# Antibody variants against a Pseudomonas TraR/DksA family regulator

The target is a TraR/DksA family transcriptional regulator from Pseudomonas: MTPQQLIDQPDDQYMGPEQTSFFRDLLLSQRRDAIARIETLRGDMAGLEKAADEVDVALNEQERQGLLSGIDRENQNLRDIKLALDAIDSDEYGWCAETGEKIGLPRLLSNPRSLLTVEAKQRRETQARHQRAA

The starting antibody Fv, numbered sequentially along each of its VH and VL chains, is: VH: QVQLVQSGAEVKKPGASVKVSCKASGYNFVLMDFNWVRQAPRQGLEWMGMISPLEGETRYAQKFKDRVTMTRDTSTSTVYMELSSLRSEDTAVYYCARIVKLGPTRPDGRYWGQGTLVTVSS VL: DIVMTQTPLSLSVTPGQPASISCRSSESLVHKDGGNDLYWYLHKPGQPPQLLIYLASYRASGVPDRFSGSGSGTDFTLKISRVEAEDVGVYYCMQLLQVPLTFGGGTKVEIK

All structures and binding outcomes here are computed predictions, not measurements.

## CDR-H1 and CDR-H2 around target E98

Predicted binding improves after VH D33→N, a substitution in CDR-H1. The aspartate only grazes target A97, whereas the asparagine hydrogen-bonds to the backbone of target E98. A neutral amide that can donate a hydrogen bond probably suits this acidic loop better than a carboxylate does. Elsewhere, VH V100 settles against target T99 and G100, while CDR-H1 loses its hydrogen bond and packing with target D86. This mutant becomes the baseline, the design against which subsequent mutants are judged.

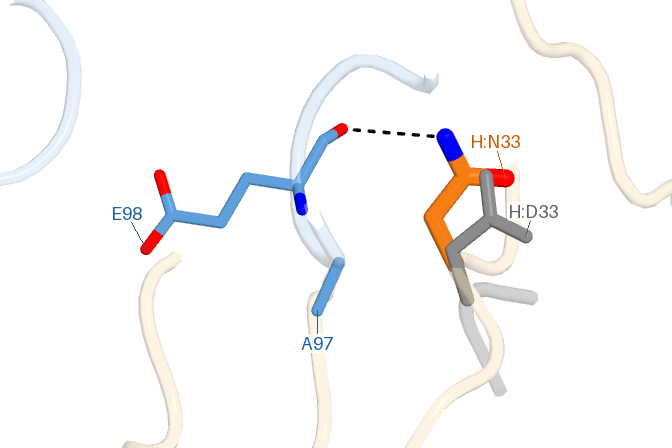
VH D33→N beside target A97 and E98, with the old side chain gray, the new one orange and target residues blue. Each close-up shows one of several predicted models, with close polar atoms joined by dashes; the text follows the consensus of the predictions, so the two can differ.

VH E57→Y, in CDR-H2, probably makes no difference to modelled binding. The glutamate sits close to the like charge of target E98 but forms a salt bridge with target R124. Tyrosine gives up repulsion and attraction alike, resting against target E98 and R123, and the VH N33 hydrogen bond disappears. Gains and losses may cancel, and the baseline stands.

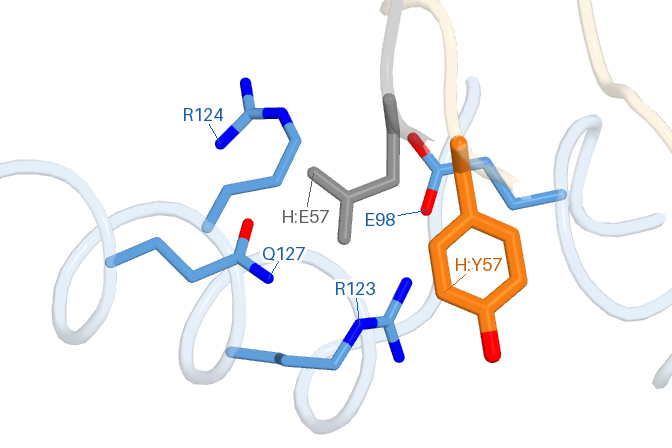
VH E57→Y with target E98, R123, R124 and Q127.

For VH M50→K, also in CDR-H2, the computed verdict is an equivalent binder. A positive charge might seem useful near target E98, but methionine hardly reaches that residue, and lysine only brushes it and target T99 without forming a salt bridge. Methionine stays.

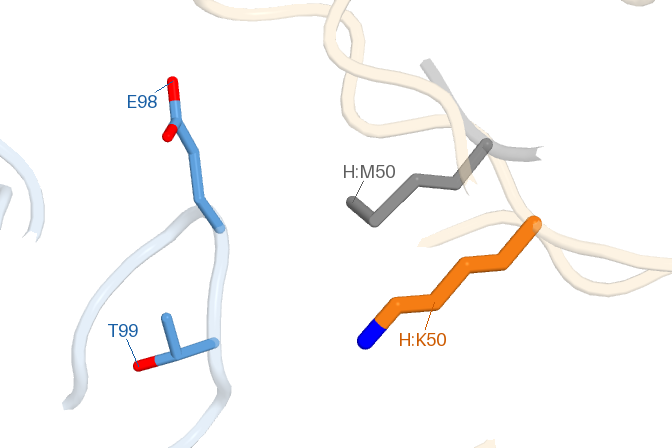
VH M50→K near target E98 and T99.

## CDR-H3 against target E92 and W95

With VH R106→K in CDR-H3, the predicted strength of the interaction is undisturbed. Arginine forms a salt bridge with target E92, lies against target W95 and hydrogen-bonds to the backbone of target G100. Lysine preserves the salt bridge and the packing, and bonds to the backbone of target D91 instead. Either long, positive side chain appears to serve, and the baseline keeps arginine.

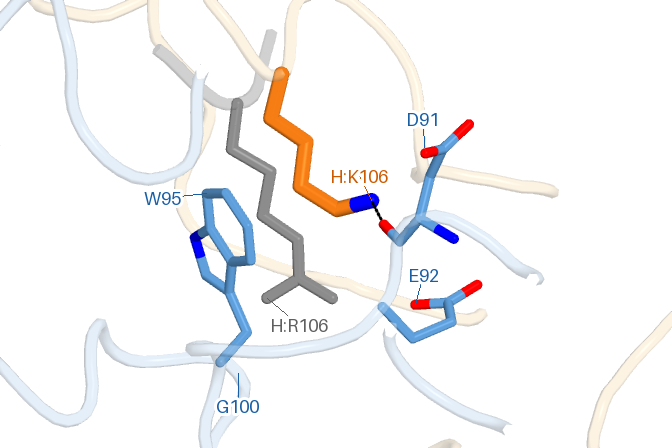
VH R106→K with target D91, E92, W95 and G100.

At the same position, VH R106→F is predicted to reduce affinity sharply. The mutant cannot be placed reliably on the target, so there are no new contacts to interpret. Phenylalanine could in principle lie against target W95, but it cannot replace arginine's salt bridge to target E92, which is a plausible reason for the drop.

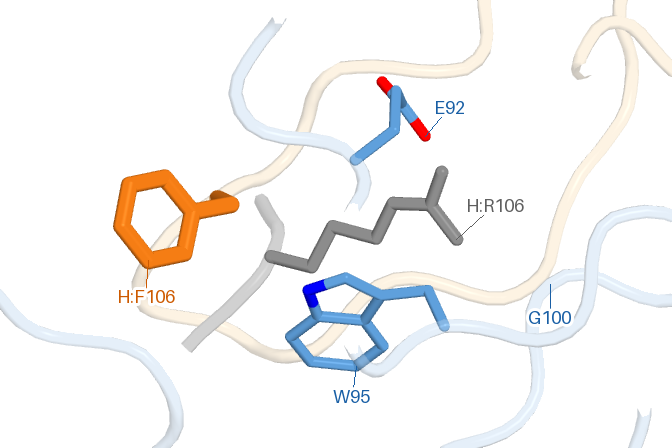
VH R106→F laid onto the baseline's pose, with target E92, W95 and G100.

With VH R106→S, the antibody is expected to rank far below the baseline as a binder. Again no dependable bound arrangement emerges. Serine has neither arginine's charge for target E92 nor its reach along target W95. Taken together, the lysine, phenylalanine and serine mutants suggest that this position needs a positive charge on a long side chain. Arginine is retained.

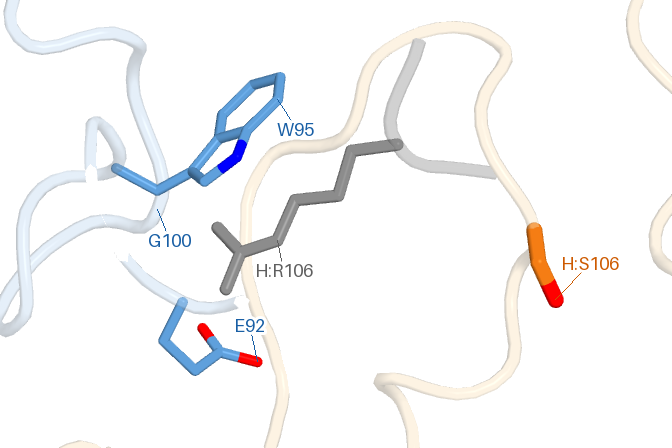
VH R106→S laid onto the baseline's pose, with target E92, W95 and G100.

## CDR-H1, CDR-H2 and CDR-L1

Modelled binding remains comparable after VH L31→F in CDR-H1. Leucine rests against target A87 and L115, and the larger ring extends this contact to target L83, D86 and E92. However, the VH N33 hydrogen bond is lost as other contacts shift, which may offset the added surface. Leucine stays.

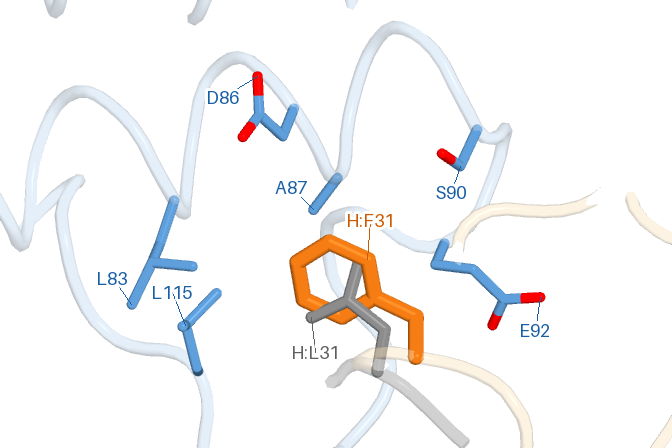
VH L31→F among target L83, D86, A87, S90, E92 and L115.

VH S52→R, in CDR-H2, is predicted to impair binding severely. Serine sits against target E98, so arginine looks like a natural charge partner, yet the mutant yields no trustworthy complex. Its long, charged side chain may be hard to accommodate here, although there are no contacts to confirm this. The substitution is dropped.

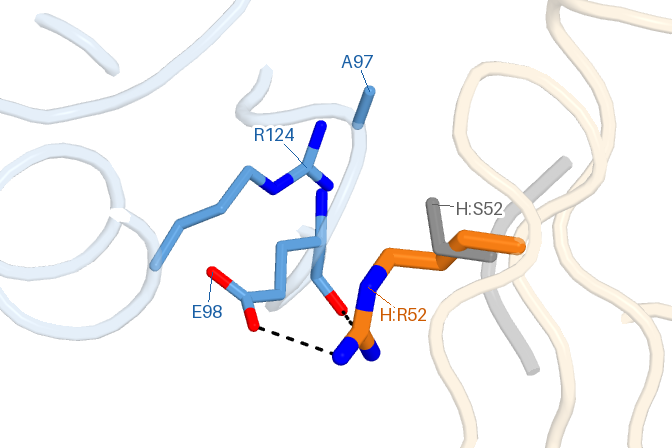
VH S52→R with target A97, E98 and R124.

For VL H31→D, in CDR-L1, the predicted verdict is an equivalent binder. Histidine touches and hydrogen-bonds to target E101, while aspartate makes no lasting contact with the target. The histidine's interaction therefore seems to contribute little, a reminder that a visible hydrogen bond can be dispensable. The baseline is unchanged.

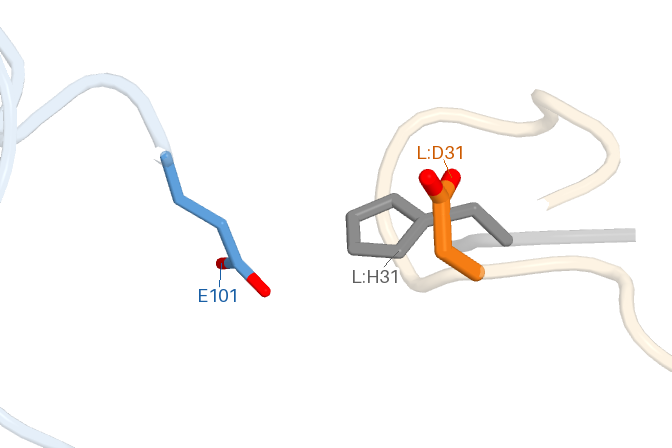
VL H31→D near target E101.

VH N28→S, in CDR-H1, undermines the modelled interaction. Both side chains make only glancing contact with target D86, so the local contacts do not explain the result. The cost may be indirect, since VH N33 loses its hydrogen bond and VH V100 its packing against target T99 and G100. Similar losses accompany neutral mutants, however, so that reading is tentative. Asparagine is kept.

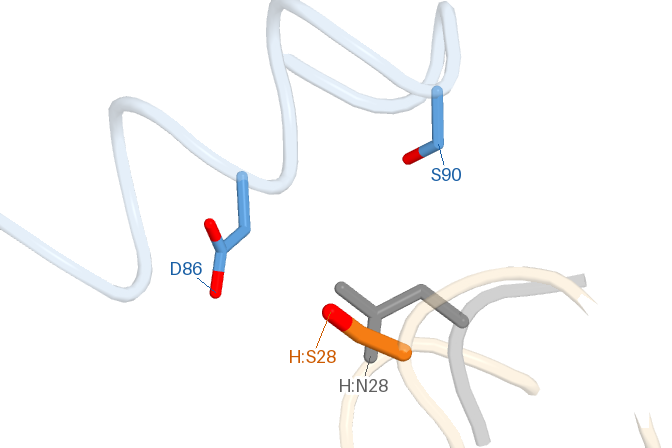
VH N28→S with target D86 and S90.

In CDR-H2, VH S52→L is an affinity-enhancing change in the predictions. Leucine keeps serine's contact with target E98 and also covers target A97, with no contact changes elsewhere. A medium-sized nonpolar side chain probably fills space that serine leaves open, without the length and charge that arginine brings. The baseline now carries VH D33→N and VH S52→L.

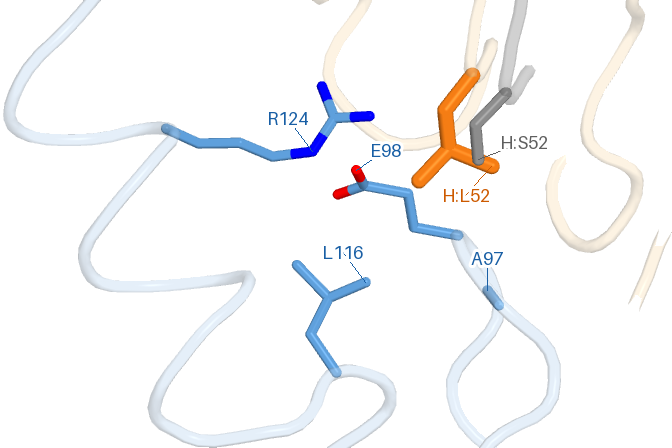
VH S52→L with target A97, E98, L116 and R124.

With VH L31→Y in CDR-H1, the antibody likely ranks below this baseline in computed binding. Tyrosine retains leucine's contacts with target A87 and L115 and reaches target E92, while VH R106 loses its hydrogen bond to the backbone of target G100. Phenylalanine is tolerated on the earlier baseline, so the hydroxyl may be more troublesome than the ring, though the differing backgrounds blur the comparison. Leucine remains.

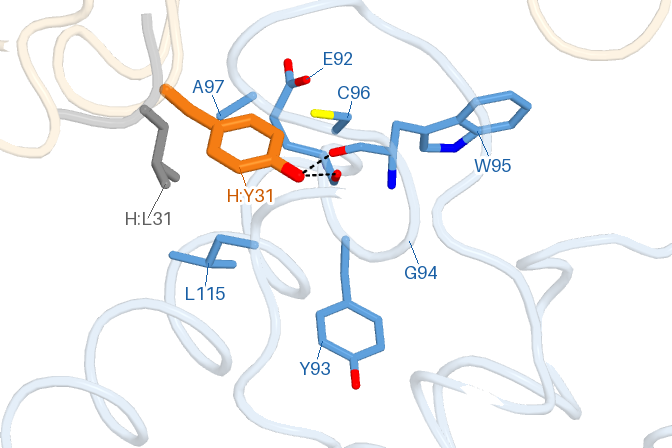
VH L31→Y beside target E92 through A97 and L115.

## CDR-H3 and the edges of the interface

Predicted binding deteriorates after VH I99→L in CDR-H3. Neither isomer holds a steady contact with the target, yet VH M50 loses its packing against target E98 and VH R106 its hydrogen bond to target G100. Moving the side chain's branch point may alter how the loop is supported from within the antibody. Isoleucine is retained.

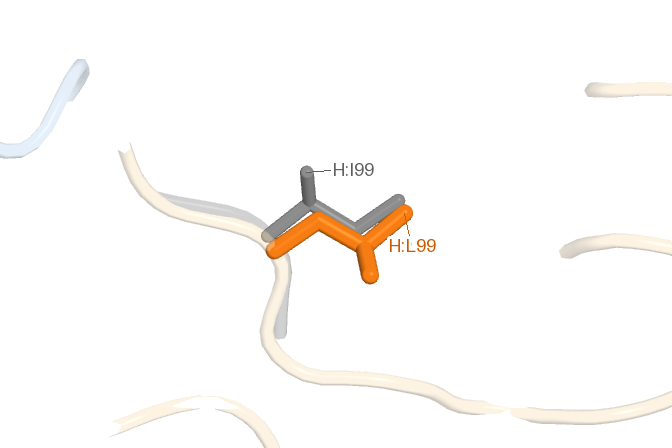
VH I99→L, with no target residue near enough to be drawn.

VH E55→Y, in CDR-H2, probably leaves computed binding unchanged. Glutamate lies against target R124, and tyrosine keeps that contact while adding target L116. The extra packing apparently offers no net advantage over an acidic residue beside the arginine, so glutamate stays.

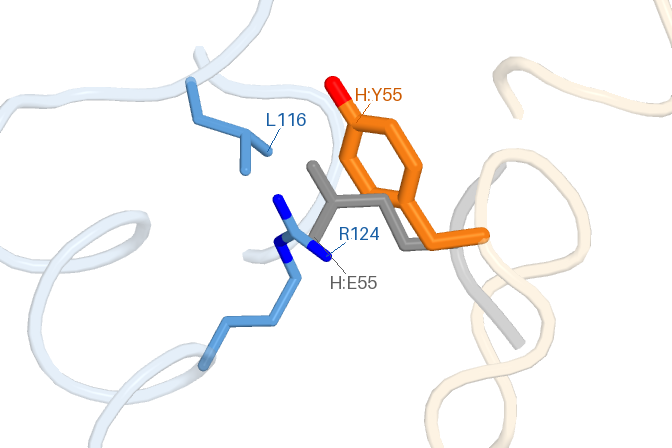
VH E55→Y with target L116 and R124.

For VH G109→K, in CDR-H3, the modelled verdict is an equivalent binder. Glycine has no persistent target contact, whereas lysine forms a salt bridge with target E92 and a hydrogen bond to the backbone of target S90. In exchange, VH T105 loses its packing against target D12 and VH R106 its bond to target G100. Target E92 already pairs with VH R106, so further positive charge may add little. Glycine is kept.

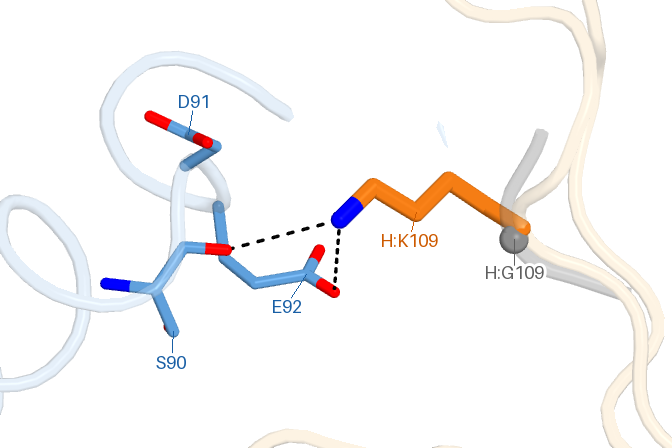
VH G109→K beside target S90, D91 and E92.

## CDR-H1 and CDR-H2 along the target's helices

VH N28→T, in CDR-H1, leaves the predicted strength of the interaction undisturbed. Asparagine skims target L83 and D86, threonine skims only the latter, and VH V30 comes to rest against target L83. Threonine's extra methyl group might support the loop in a way serine cannot, but these faint contacts do not settle the matter. The baseline keeps asparagine.

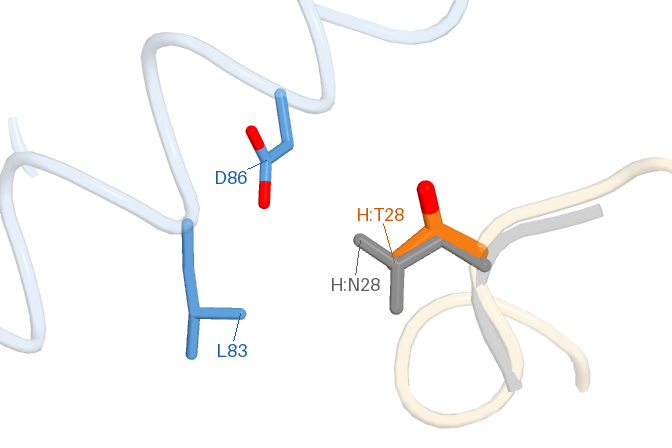
VH N28→T with target L83 and D86.

VH E57→Y, now made in a CDR-H2 that carries VH L52, is predicted to enhance affinity. Here the glutamate simply rests against target R124. Tyrosine spreads across target E98, R124 and Q127 and hydrogen-bonds to that glutamine, although VH M50 loses its packing against target E98. The same substitution is neutral alongside VH S52, so its value appears to depend on position 52. Leucine may help orient the ring, and on this baseline the glutamate has no salt bridge to give up. The tyrosine is carried forward.

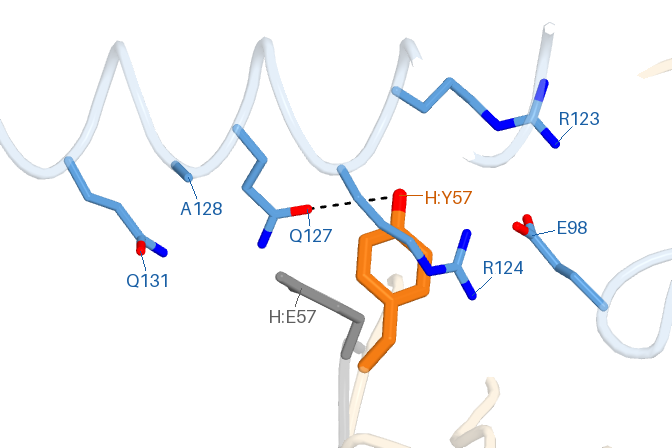
VH E57→Y with target E98, R123, R124, Q127, A128 and Q131.

## The interface as a whole

The best design in the series combines VH D33→N, S52→L and E57→Y. It ranks far above the start in predicted binding, and its interface is modelled with confidence. Its sequence is: VH: QVQLVQSGAEVKKPGASVKVSCKASGYNFVLMNFNWVRQAPRQGLEWMGMILPLEGYTRYAQKFKDRVTMTRDTSTSTVYMELSSLRSEDTAVYYCARIVKLGPTRPDGRYWGQGTLVTVSS VL: DIVMTQTPLSLSVTPGQPASISCRSSESLVHKDGGNDLYWYLHKPGQPPQLLIYLASYRASGVPDRFSGSGSGTDFTLKISRVEAEDVGVYYCMQLLQVPLTFGGGTKVEIK

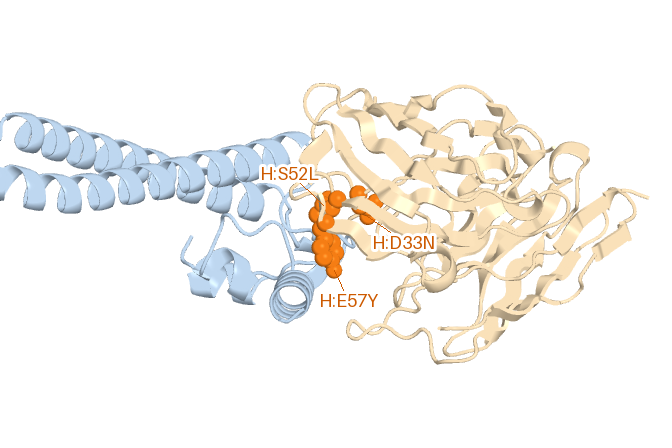
The whole final complex, with the target pale blue, the binder pale orange and side chains that differ from the start as orange spheres.

The predictions favor a binder that grips the target's acidic loop from E92 to E101 and extends onto the helix bearing R124 and Q127. VH 106 needs a long, positive side chain, arginine or lysine, for target E92 and W95. Around target A97 and E98, the preferred residues are a neutral hydrogen-bonding amide at VH 33 and a nonpolar leucine at VH 52. With that leucine present, tyrosine is favored at VH 57, where it spans loop and helix.

The predictions disfavor phenylalanine or serine at VH 106 and arginine at VH 52 most strongly, followed by serine at VH 28, tyrosine at VH 31 and leucine at VH 99. They tolerate the substitutions tried at VH 50, VH 55, VH 109 and VL 31 without rewarding them. Although the loop is acidic, they favor keeping the existing charge pair at target E92 and fitting neutral side chains closely around target E98 over adding more positive charge.